The target is lipoprotein LprG from Pseudonocardiaceae.

Target sequence: MKRAIALVALLLAGCADAPQPRSLSTGEAERLALVRFTNYTAKSAKFLADIPSPGGKLLLTGRVDFVDHLGYAAMRTEGRDDPASAGLLQWNLSRLAYLTNPATEPVDPPPDGDWQIRPFQEAGSEIDGALRLLVNLAADRPDNAQLLQQSSARWLRKDNVGGVGVDVLEGPQQAGKTPSADGARVRYWVDADGRLKRIEARLGDQREFAKFDILGTAPAVAVIPPLAP

Starting nanobody, numbered sequentially along the chain: QWQLVESGGGLVQAGGSLRLSCTASGFTFRNYNMGWYRQTAGNEREWVAWISKMGNTTYADSVKGRFTISRDNAKNTVYLQMNSLKPEDTAVYYCAATKVNDKTLFPEWYWGQGTPVTVSS

Modelled complex:
């Protein structure tokens, strides 16, 4: 009741009673702890991603398989319409593969071509961070809700994603780090059932958040031969 | 030192044809994707046609069906066959070689000097 009244006042009136970030409630910590497990039980997800980087914003349309730890996406640079700025990506836990290709969505089966392959790099670019984030969004059991509730994680506000009510939850800041003026590096949009609808993350040295919209289950990923086990 | 040199531009009447060539030196041509771009005064360069190192082709909607890009790796040359030319095809045509930066995945462009094409009515 009190939180709903404060949120309504902030959205409607702009008065001094604006909602403030606070520690997670027990229920909020439990739902945040479920996010990776609900992805695991769903087995897959389609996604859209907007990834800030020094060379421009990268736009991904793709899917991840949480069971086999595989991703497949079409990528392009925002504001460019030529095929030199577009490609297909596949990745697993350790490596990524890229093929310049004009497709705007993953092509099935993946095209034959001269896929450029490399390992993920420890101090990798924003794209490495984004792809690693996506294949690590699942776990075969819930996280520890009690530890999350005791952490620096915060409730930020109510929100709505695609007609679904969510809570926006800020992840914990790393222990021993000076708190940033920009706040924590990850934010989660979580529904009443502990399903992740959106995640925002700062990647590399970017101050602007990368945004990942999670859209529902996806078809299987047909792996290209260079990434096969 | 790499180089891209365009040729084949000129004046042609509407409905006519031209073949542009672009010869590369100073790099391993077969490892690059190639493209043709064009620019009119006061405007941004616009993409026209693209051919991957594997030979896959793509065209801008405005030229699809009229223009054909091809490559000859033995001659380090990319071509643009332009048929059914229109006055709106008037521009300076640039050859470009592209390579994806393997860390960032952003393309890097290497440009020629351009060859002017004028299509008269």
């Amino acid at each position: 009741m009190k939180r709903a009244i404060a949120l309504v006042a902030l959205l409607l009136a702009g008065c001094a009673d604006a909602p403030q970030p606070r520690s997670l409630s027990t229920g909020e910590a439990e739902r945040l702890a479920l996010v990776r497990f609900t992805n695991y039980t769903a087995k897959s997800a389609k996604f859209l991603a907007d990834i800030p980087s020094p060379g421009g914003k990268l736009l991904l349309t793709g899917r991840v398989d949480f069971v086999d730890h595989l991703g497949y996406a079409a990528m392009r640079t925002e504001g460019r319409d030529d095929p030199a700025s577009a490609g297909l990506l596949q990745w697993n836990l350790s490596r990524l593969a890229y093929l310049t290709n004009p497709a705007t969505e993953p092509v099935d089966p993946p095209p034959d071509g001269d896929w450029q392959i490399r390992p993920f790099q420890e101090a990798g670019s924003e794209i490495d961070g984004a792809l690693r984030l996506l294949v690590n969004l699942a776990a075969d059991r819930p996280d520890n809700a009690q530890l999350l509730q005791q952490s620096s994680a915060r409730w930020l506000r109510k929100d709505n994603v695609g007609g679904v009510g969510v809570d926006v939850l800020e992840g914990p800041q790393q222990a021993g780090k000076t708190p940033s003026a920009d706040g924590a590096r990850v934010r989660y949009w979580v529904d009443a059932d502990g399903r992740l609808k959106r995640i925002e993350a700062r990647l590399g040295d970017q101050r602007e958040f990368a945004k990942f919209d999670i859209l529902g289950t996806a078809p299987a990923v047909a792996v290209i031969p260079p990434l096969a086990p | 030192q790499w180089q891209l040199v365009e040729s084949g531009g000129g004046l042609v009447q509407a409905g006519g044809s031209l073949r542009l060539s672009c010869t590369a030196s100073g790099f391993t041509f077969r490892n690059y994707n190639m493209g043709w771009y064009r620019q009119t005064a006061g405007n941004e360069r616009e993409w026209v046609a693209w051919i991957s190192k594997m030979g896959n082709t793509t065209y801008a909607d405005s030229v699809k069906g009229r223009f054909t890009i091809s490559r000859d790796n033995a001659k380090n040359t990319v071509y643009l066959q332009m048929n059914s030319l229109k006055p709106e095809d008037t521009a300076v045509y640039y050859c470009a070689a592209t390579k994806v930066n393997d860390k960032t995945l952003f393309p890097e462009w290497y440009w020629g000097q351009g060859t002017p094409v004028t299509v008269s009515s």

All structures and binding effects here are computed predictions that only experiments could confirm.

## Variant 1: K53N, D102E, L105T, F106Y

Q: The binder's Lys53 forms a salt bridge with target Asp114, and its Asp102 backbone hydrogen-bonds to target Arg118. Binder Leu105 meets LprG's Met75, Tyr98 and Ile127, while binder Phe106 covers the target's Ser53, Gly55, Gly56, Leu58 and Thr77. What if all four change?

A: The calculation strongly disfavors this variant and cannot place it reliably. Adding polarity at the nonpolar positions 105 and 106 is a plausible cause, though no mutation is isolated.

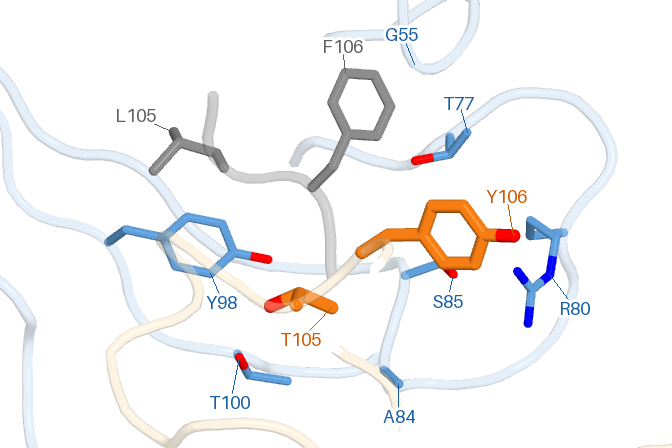
F106Y and L105T are overlaid on the earlier pose near target Gly55, Thr77 and Tyr98, with old side chains gray, new ones orange and target residues blue. Only one of the repeated predictions is pictured each time, with dashes for its possible hydrogen bonds; the text goes by what most predictions agree on, which may be fewer bonds.

## Variant 2: K103E

Q: The backbone of binder Lys103 hydrogen-bonds to target Arg118 and Ser125. What does reversing its charge do?

A: The variant comes out far behind the starting design in the prediction. No dependable binding arrangement emerges, so contacts cannot explain why.

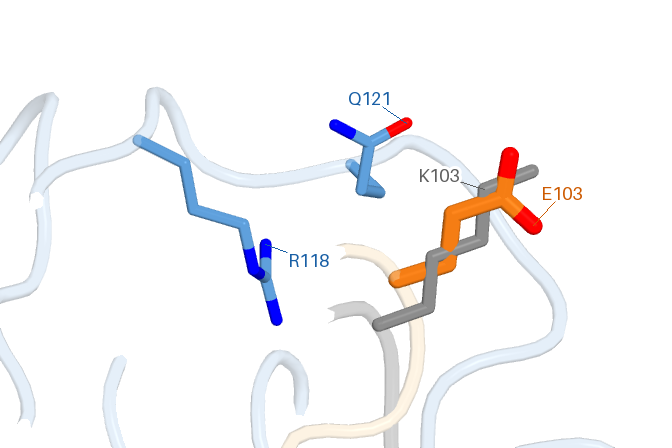
K103E is shown with target Arg118 and Gln121.

## Variant 3: D102L

Q: Binder Asp102 holds target Arg118 through a backbone hydrogen bond. How does leucine compare?

A: It is predicted to be very helpful, and this variant becomes the incumbent, the best design so far. Leu102 keeps the bond and rests against target Gln116 and Arg118, probably using the nonpolar stretches of their side chains. Elsewhere, binder Trp109 gains a hydrogen bond to target Asp82, while binder Lys103 loses its bond to Ser125.

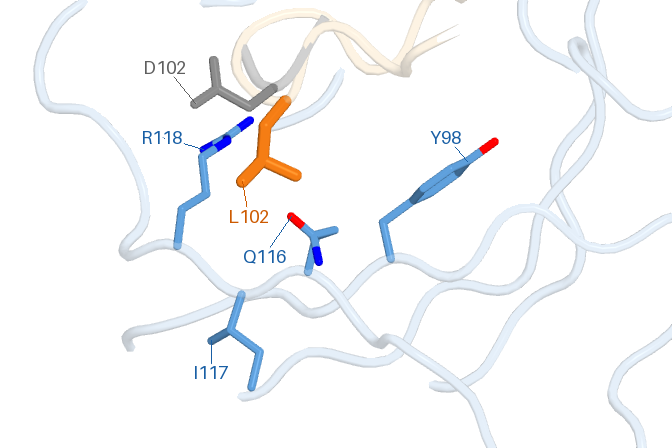
D102L appears beside target Gln116 and Arg118.

## Variant 4: W50N, K103N

Q: Binder Trp50 lies against target Pro83 and Thr100, and binder Lys103 bonds to Arg118. What happens with asparagine at both positions?

A: The pair is disfavored by the calculation. Asn103 adds hydrogen bonds to target Gln121 and Ser125, but Asn50 misses Thr100, and the binder's Tyr37 and Trp109 lose their bonds to target Asp82. Removing the large ring may cost more than the new bonds return.

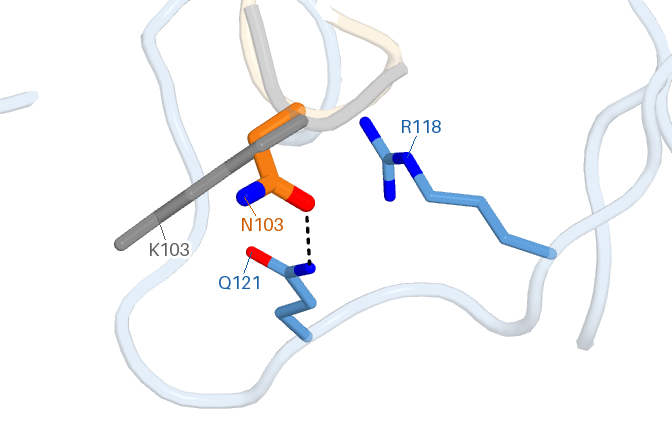
K103N is drawn with target Arg118 and Gln121.

## Variant 5: L102R

Q: Binder Leu102 leans on target Gln116 and Arg118. How does arginine fare there?

A: It falls behind the incumbent in the prediction. Arg102 keeps the backbone bond and adds a hydrogen bond to the backbone of target Ile117, but loses leucine's packing. With aspartate also trailing, the site seems to prefer nonpolar contact.

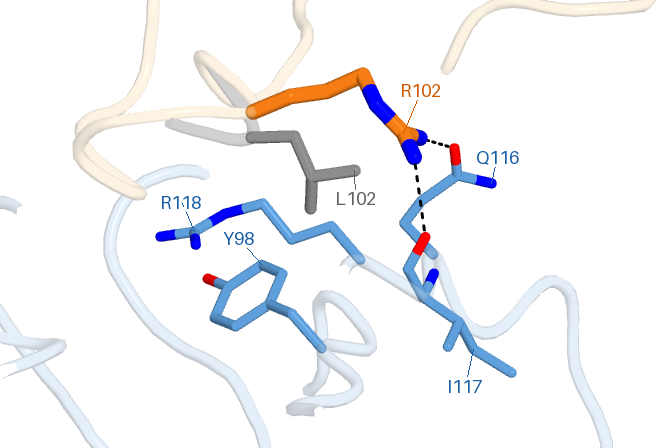
L102R is shown near target Gln116, Ile117 and Arg118.

## Variant 6: Y32F, K53R, T58H, K103E

Q: Binder Tyr32 has no lasting target contact, while the binder's Lys53, Thr58 and Lys103 engage target Asp114, Pro83 and Arg118, respectively. What do these mutations do together?

A: They are predicted to be harmless but bring no clear gain, so the incumbent stays. Arg53 keeps the salt bridge, His58 adds target Pro102, and Glu103 bonds to target Arg118, Gln121 and Ser125, while binder Trp109 loses its Asp82 bond. The earlier penalty for K103E apparently depends on the surrounding sequence.

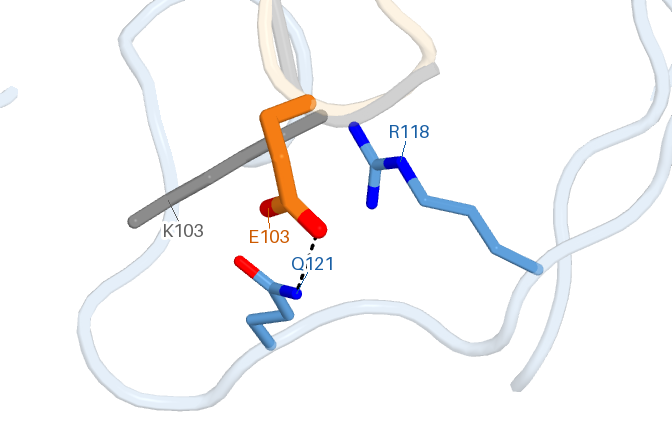
K103E appears alongside target Arg118 and Gln121.

## Variant 7: T104V

Q: Binder Thr104 only grazes target Ile127. Does trading its hydroxyl for a methyl matter?

A: The variant comes out about level in the prediction and is not kept. Val104 is just as peripheral, which may explain the indifference, although binder Phe106 loses contact with target Thr77.

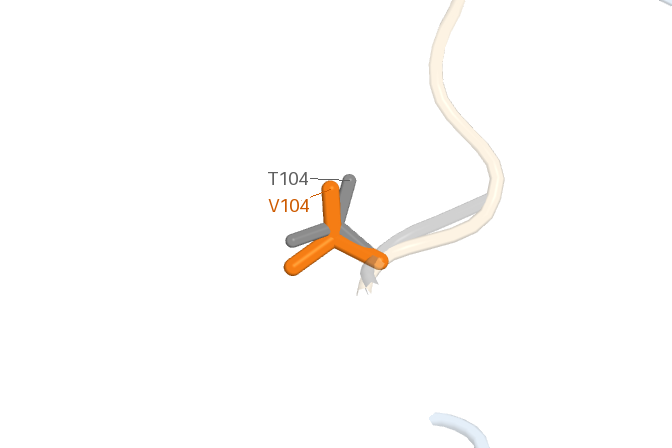
T104V is shown with no target residue close enough to draw.

## Variant 8: M54R, T58Y, K103R, W109E

Q: The binder's Met54, Thr58 and Lys103 contact target Asp114, Pro83 and Arg118, respectively. Its Trp109 lies against target Arg80 and Ala84 and bonds to Asp82. How does replacing all four turn out?

A: The calculation favors the set, making it the new incumbent. Arg54 touches target Gly113 and Asp114, Tyr58 reaches target Pro102, and Arg103 regains the backbone bond to Ser125. Glu109 forms a salt bridge with Arg80 but sits near the negative Asp82. Binder Trp50 also picks up Ala84. Broader contact may explain the gain, but no single mutation can claim it.

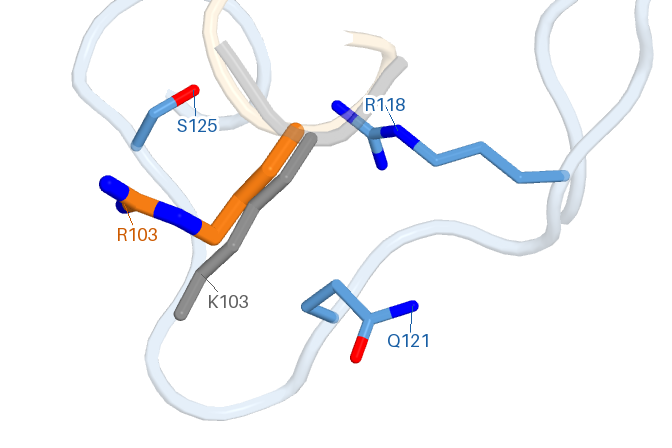
K103R is drawn with target Arg118, Gln121 and Ser125.

## Variant 9: W50Y, K53Y, R103Y, T104Y

Q: Binder Trp50 covers target Pro83, Ala84 and Thr100. The binder's Lys53 pairs with target Asp114, its Arg103 bonds to target Arg118 and Ser125, and its Thr104 skims the surface. What if each becomes tyrosine?

A: This is predicted to be very harmful. Tyr103 and Tyr104 add contacts around Ser125, but the salt bridge and the Thr100 contact disappear, and binder Phe106 loses target Ser53, Gly56 and Leu58. The added bulk may push this loop, CDR3, out of position.

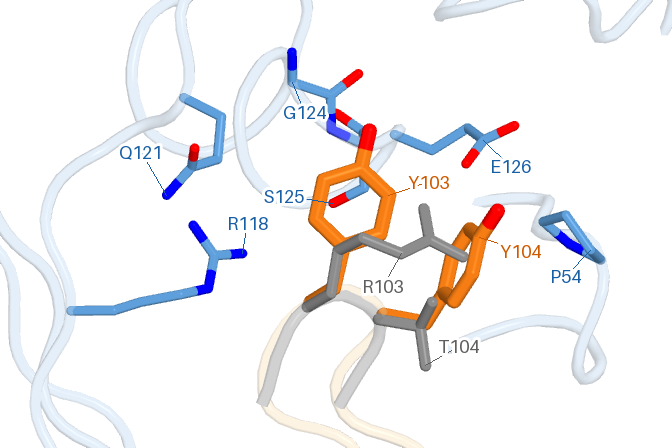
R103Y and T104Y appear near target Pro54, Gln121 and Ser125.

## Variant 10: F106R, P107Y

Q: Binder Phe106 occupies the patch around target Gly55, Gly56 and Leu58, and binder Pro107 touches target Ala84 and Ser85. How do arginine and tyrosine compare?

A: They come out behind in the prediction. Arg106 hydrogen-bonds to both glycine backbones and Tyr107 to target Arg80, but these positions give up target Ser53, Thr77 and Ala84. The polar bonds probably do not make up for the fit of the original rings.

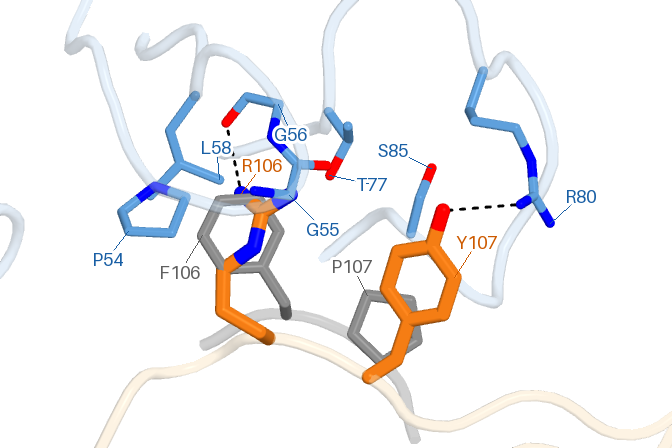
F106R and P107Y are shown with target Gly55, Gly56, Arg80 and Ser85.

## Variant 11: R54P, E109Y

Q: Binder Arg54 touches target Gly113 and Asp114, while binder Glu109 pairs with target Arg80 close to Asp82. What follows from removing both binder charges?

A: The variant comes out ahead in the prediction and becomes the incumbent. Pro54 makes no persistent contact, but Tyr109 hydrogen-bonds to Arg80 and Asp82 and nestles against both and target Ala84. Binder Phe106 adds target Lys57. Neutral tyrosine plausibly suits this mixed-charge site, though proline may contribute by shaping its own loop.

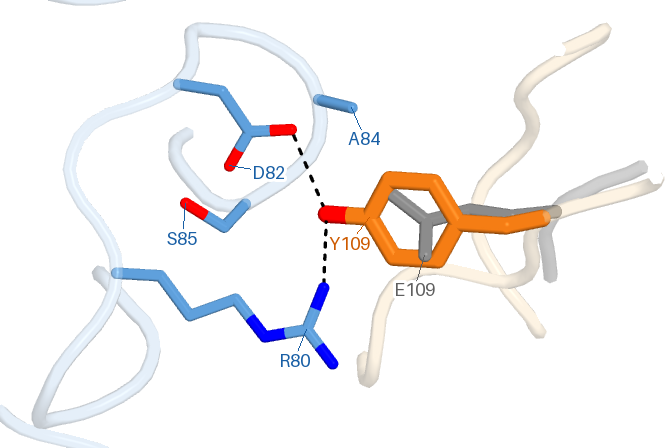
E109Y is drawn beside target Arg80, Asp82 and Ala84.

## Variant 12: K53Q, V100L

Q: Binder Lys53 pairs with target Asp114, and binder Val100 touches target Tyr98. What do glutamine and leucine bring?

A: Together they are predicted to be harmful. Leu100 adds target Gln116, but Gln53 has no stable partner, and the binder's Phe106 and Tyr109 lose packing against target Lys57 and Asp82, respectively. Either the missing salt bridge or the extra bulk could be responsible.

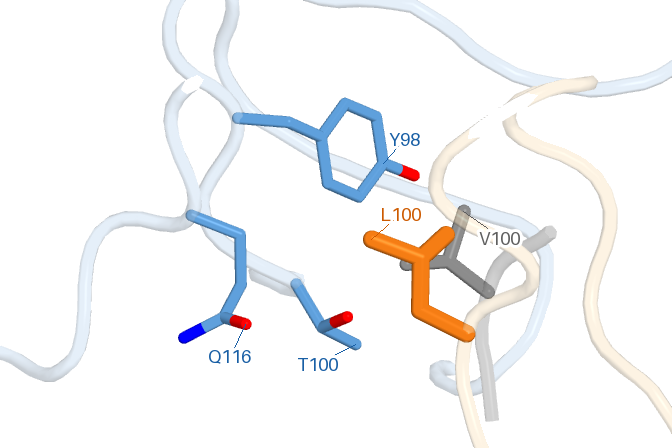
V100L appears with target Tyr98, Thr100 and Gln116.

## Variant 13: L102T, Y109D

Q: Binder Leu102 rests on target Gln116 and Arg118, and binder Tyr109 spans target Arg80, Asp82 and Ala84. How do smaller, polar replacements fare?

A: They are heavily disfavored by the calculation. Thr102 retains only the backbone bond, and Asp109 has only a salt bridge to Arg80. Lost packing at both sites is the likely cost.

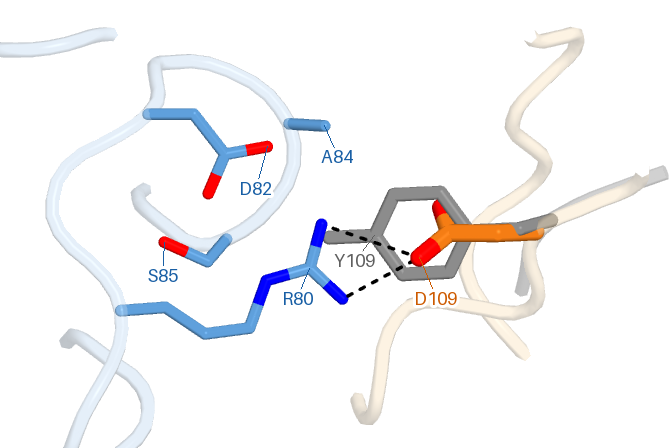
Y109D is shown near target Arg80, Asp82 and Ala84.

## Variant 14: K53H

Q: Binder Lys53 makes its salt bridge with target Asp114. What changes with histidine?

A: The prediction is roughly a tie, and the incumbent stays. His53 touches Asp114 and hydrogen-bonds to it, suggesting that such contact can stand in for the charge pair.

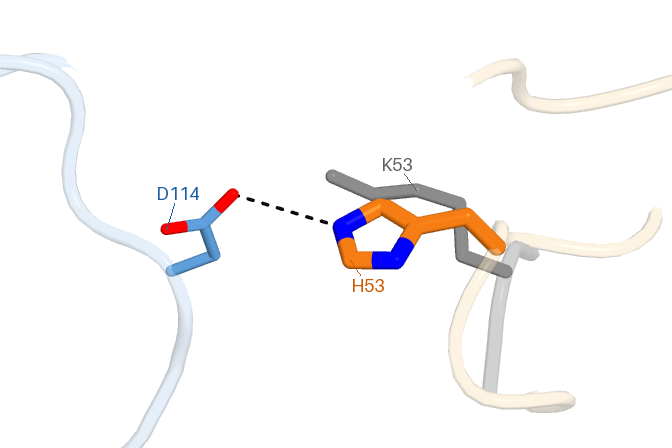
K53H is drawn with target Asp114.

## What LprG wants from a binder

The best design is variant 11, which carries M54P, T58Y, D102L, K103R and W109Y relative to the start. It comes out far ahead of that start in the prediction, with a confidently modelled interface.

Final sequence: QWQLVESGGGLVQAGGSLRLSCTASGFTFRNYNMGWYRQTAGNEREWVAWISKPGNTYYADSVKGRFTISRDNAKNTVYLQMNSLKPEDTAVYYCAATKVNLRTLFPEYYWGQGTPVTVSS

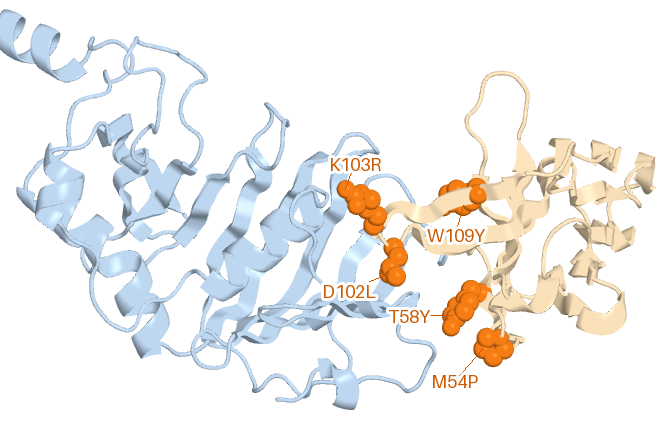
The final complex shows the target in pale blue and the binder in pale orange, with side chains that differ from the start as orange spheres.

The predictions favor a closely fitting CDR3. Leucine at binder position 102, against target Gln116 and Arg118, is the clearest single gain. The best design keeps nonpolar Leu105 and Phe106 over the patches around target Met75 and Leu58, and uses Tyr109 to span target Arg80 and Asp82. Binder position 103 works largely through its backbone, though its side chain can matter in some sequences.

Outside that loop, the binder's aromatic Tyr37, Trp47, Trp50 and Tyr58 gather around target Asp82 and Pro83, and binder position 53 appears to need a salt bridge or hydrogen bond to target Asp114.

The calculations disfavor aspartate or arginine at binder position 102, along with combinations that shrink Trp50, make positions 105 and 106 more polar, or crowd 103 and 104 with rings. Extra hydrogen bonds repeatedly fail to compensate for lost packing.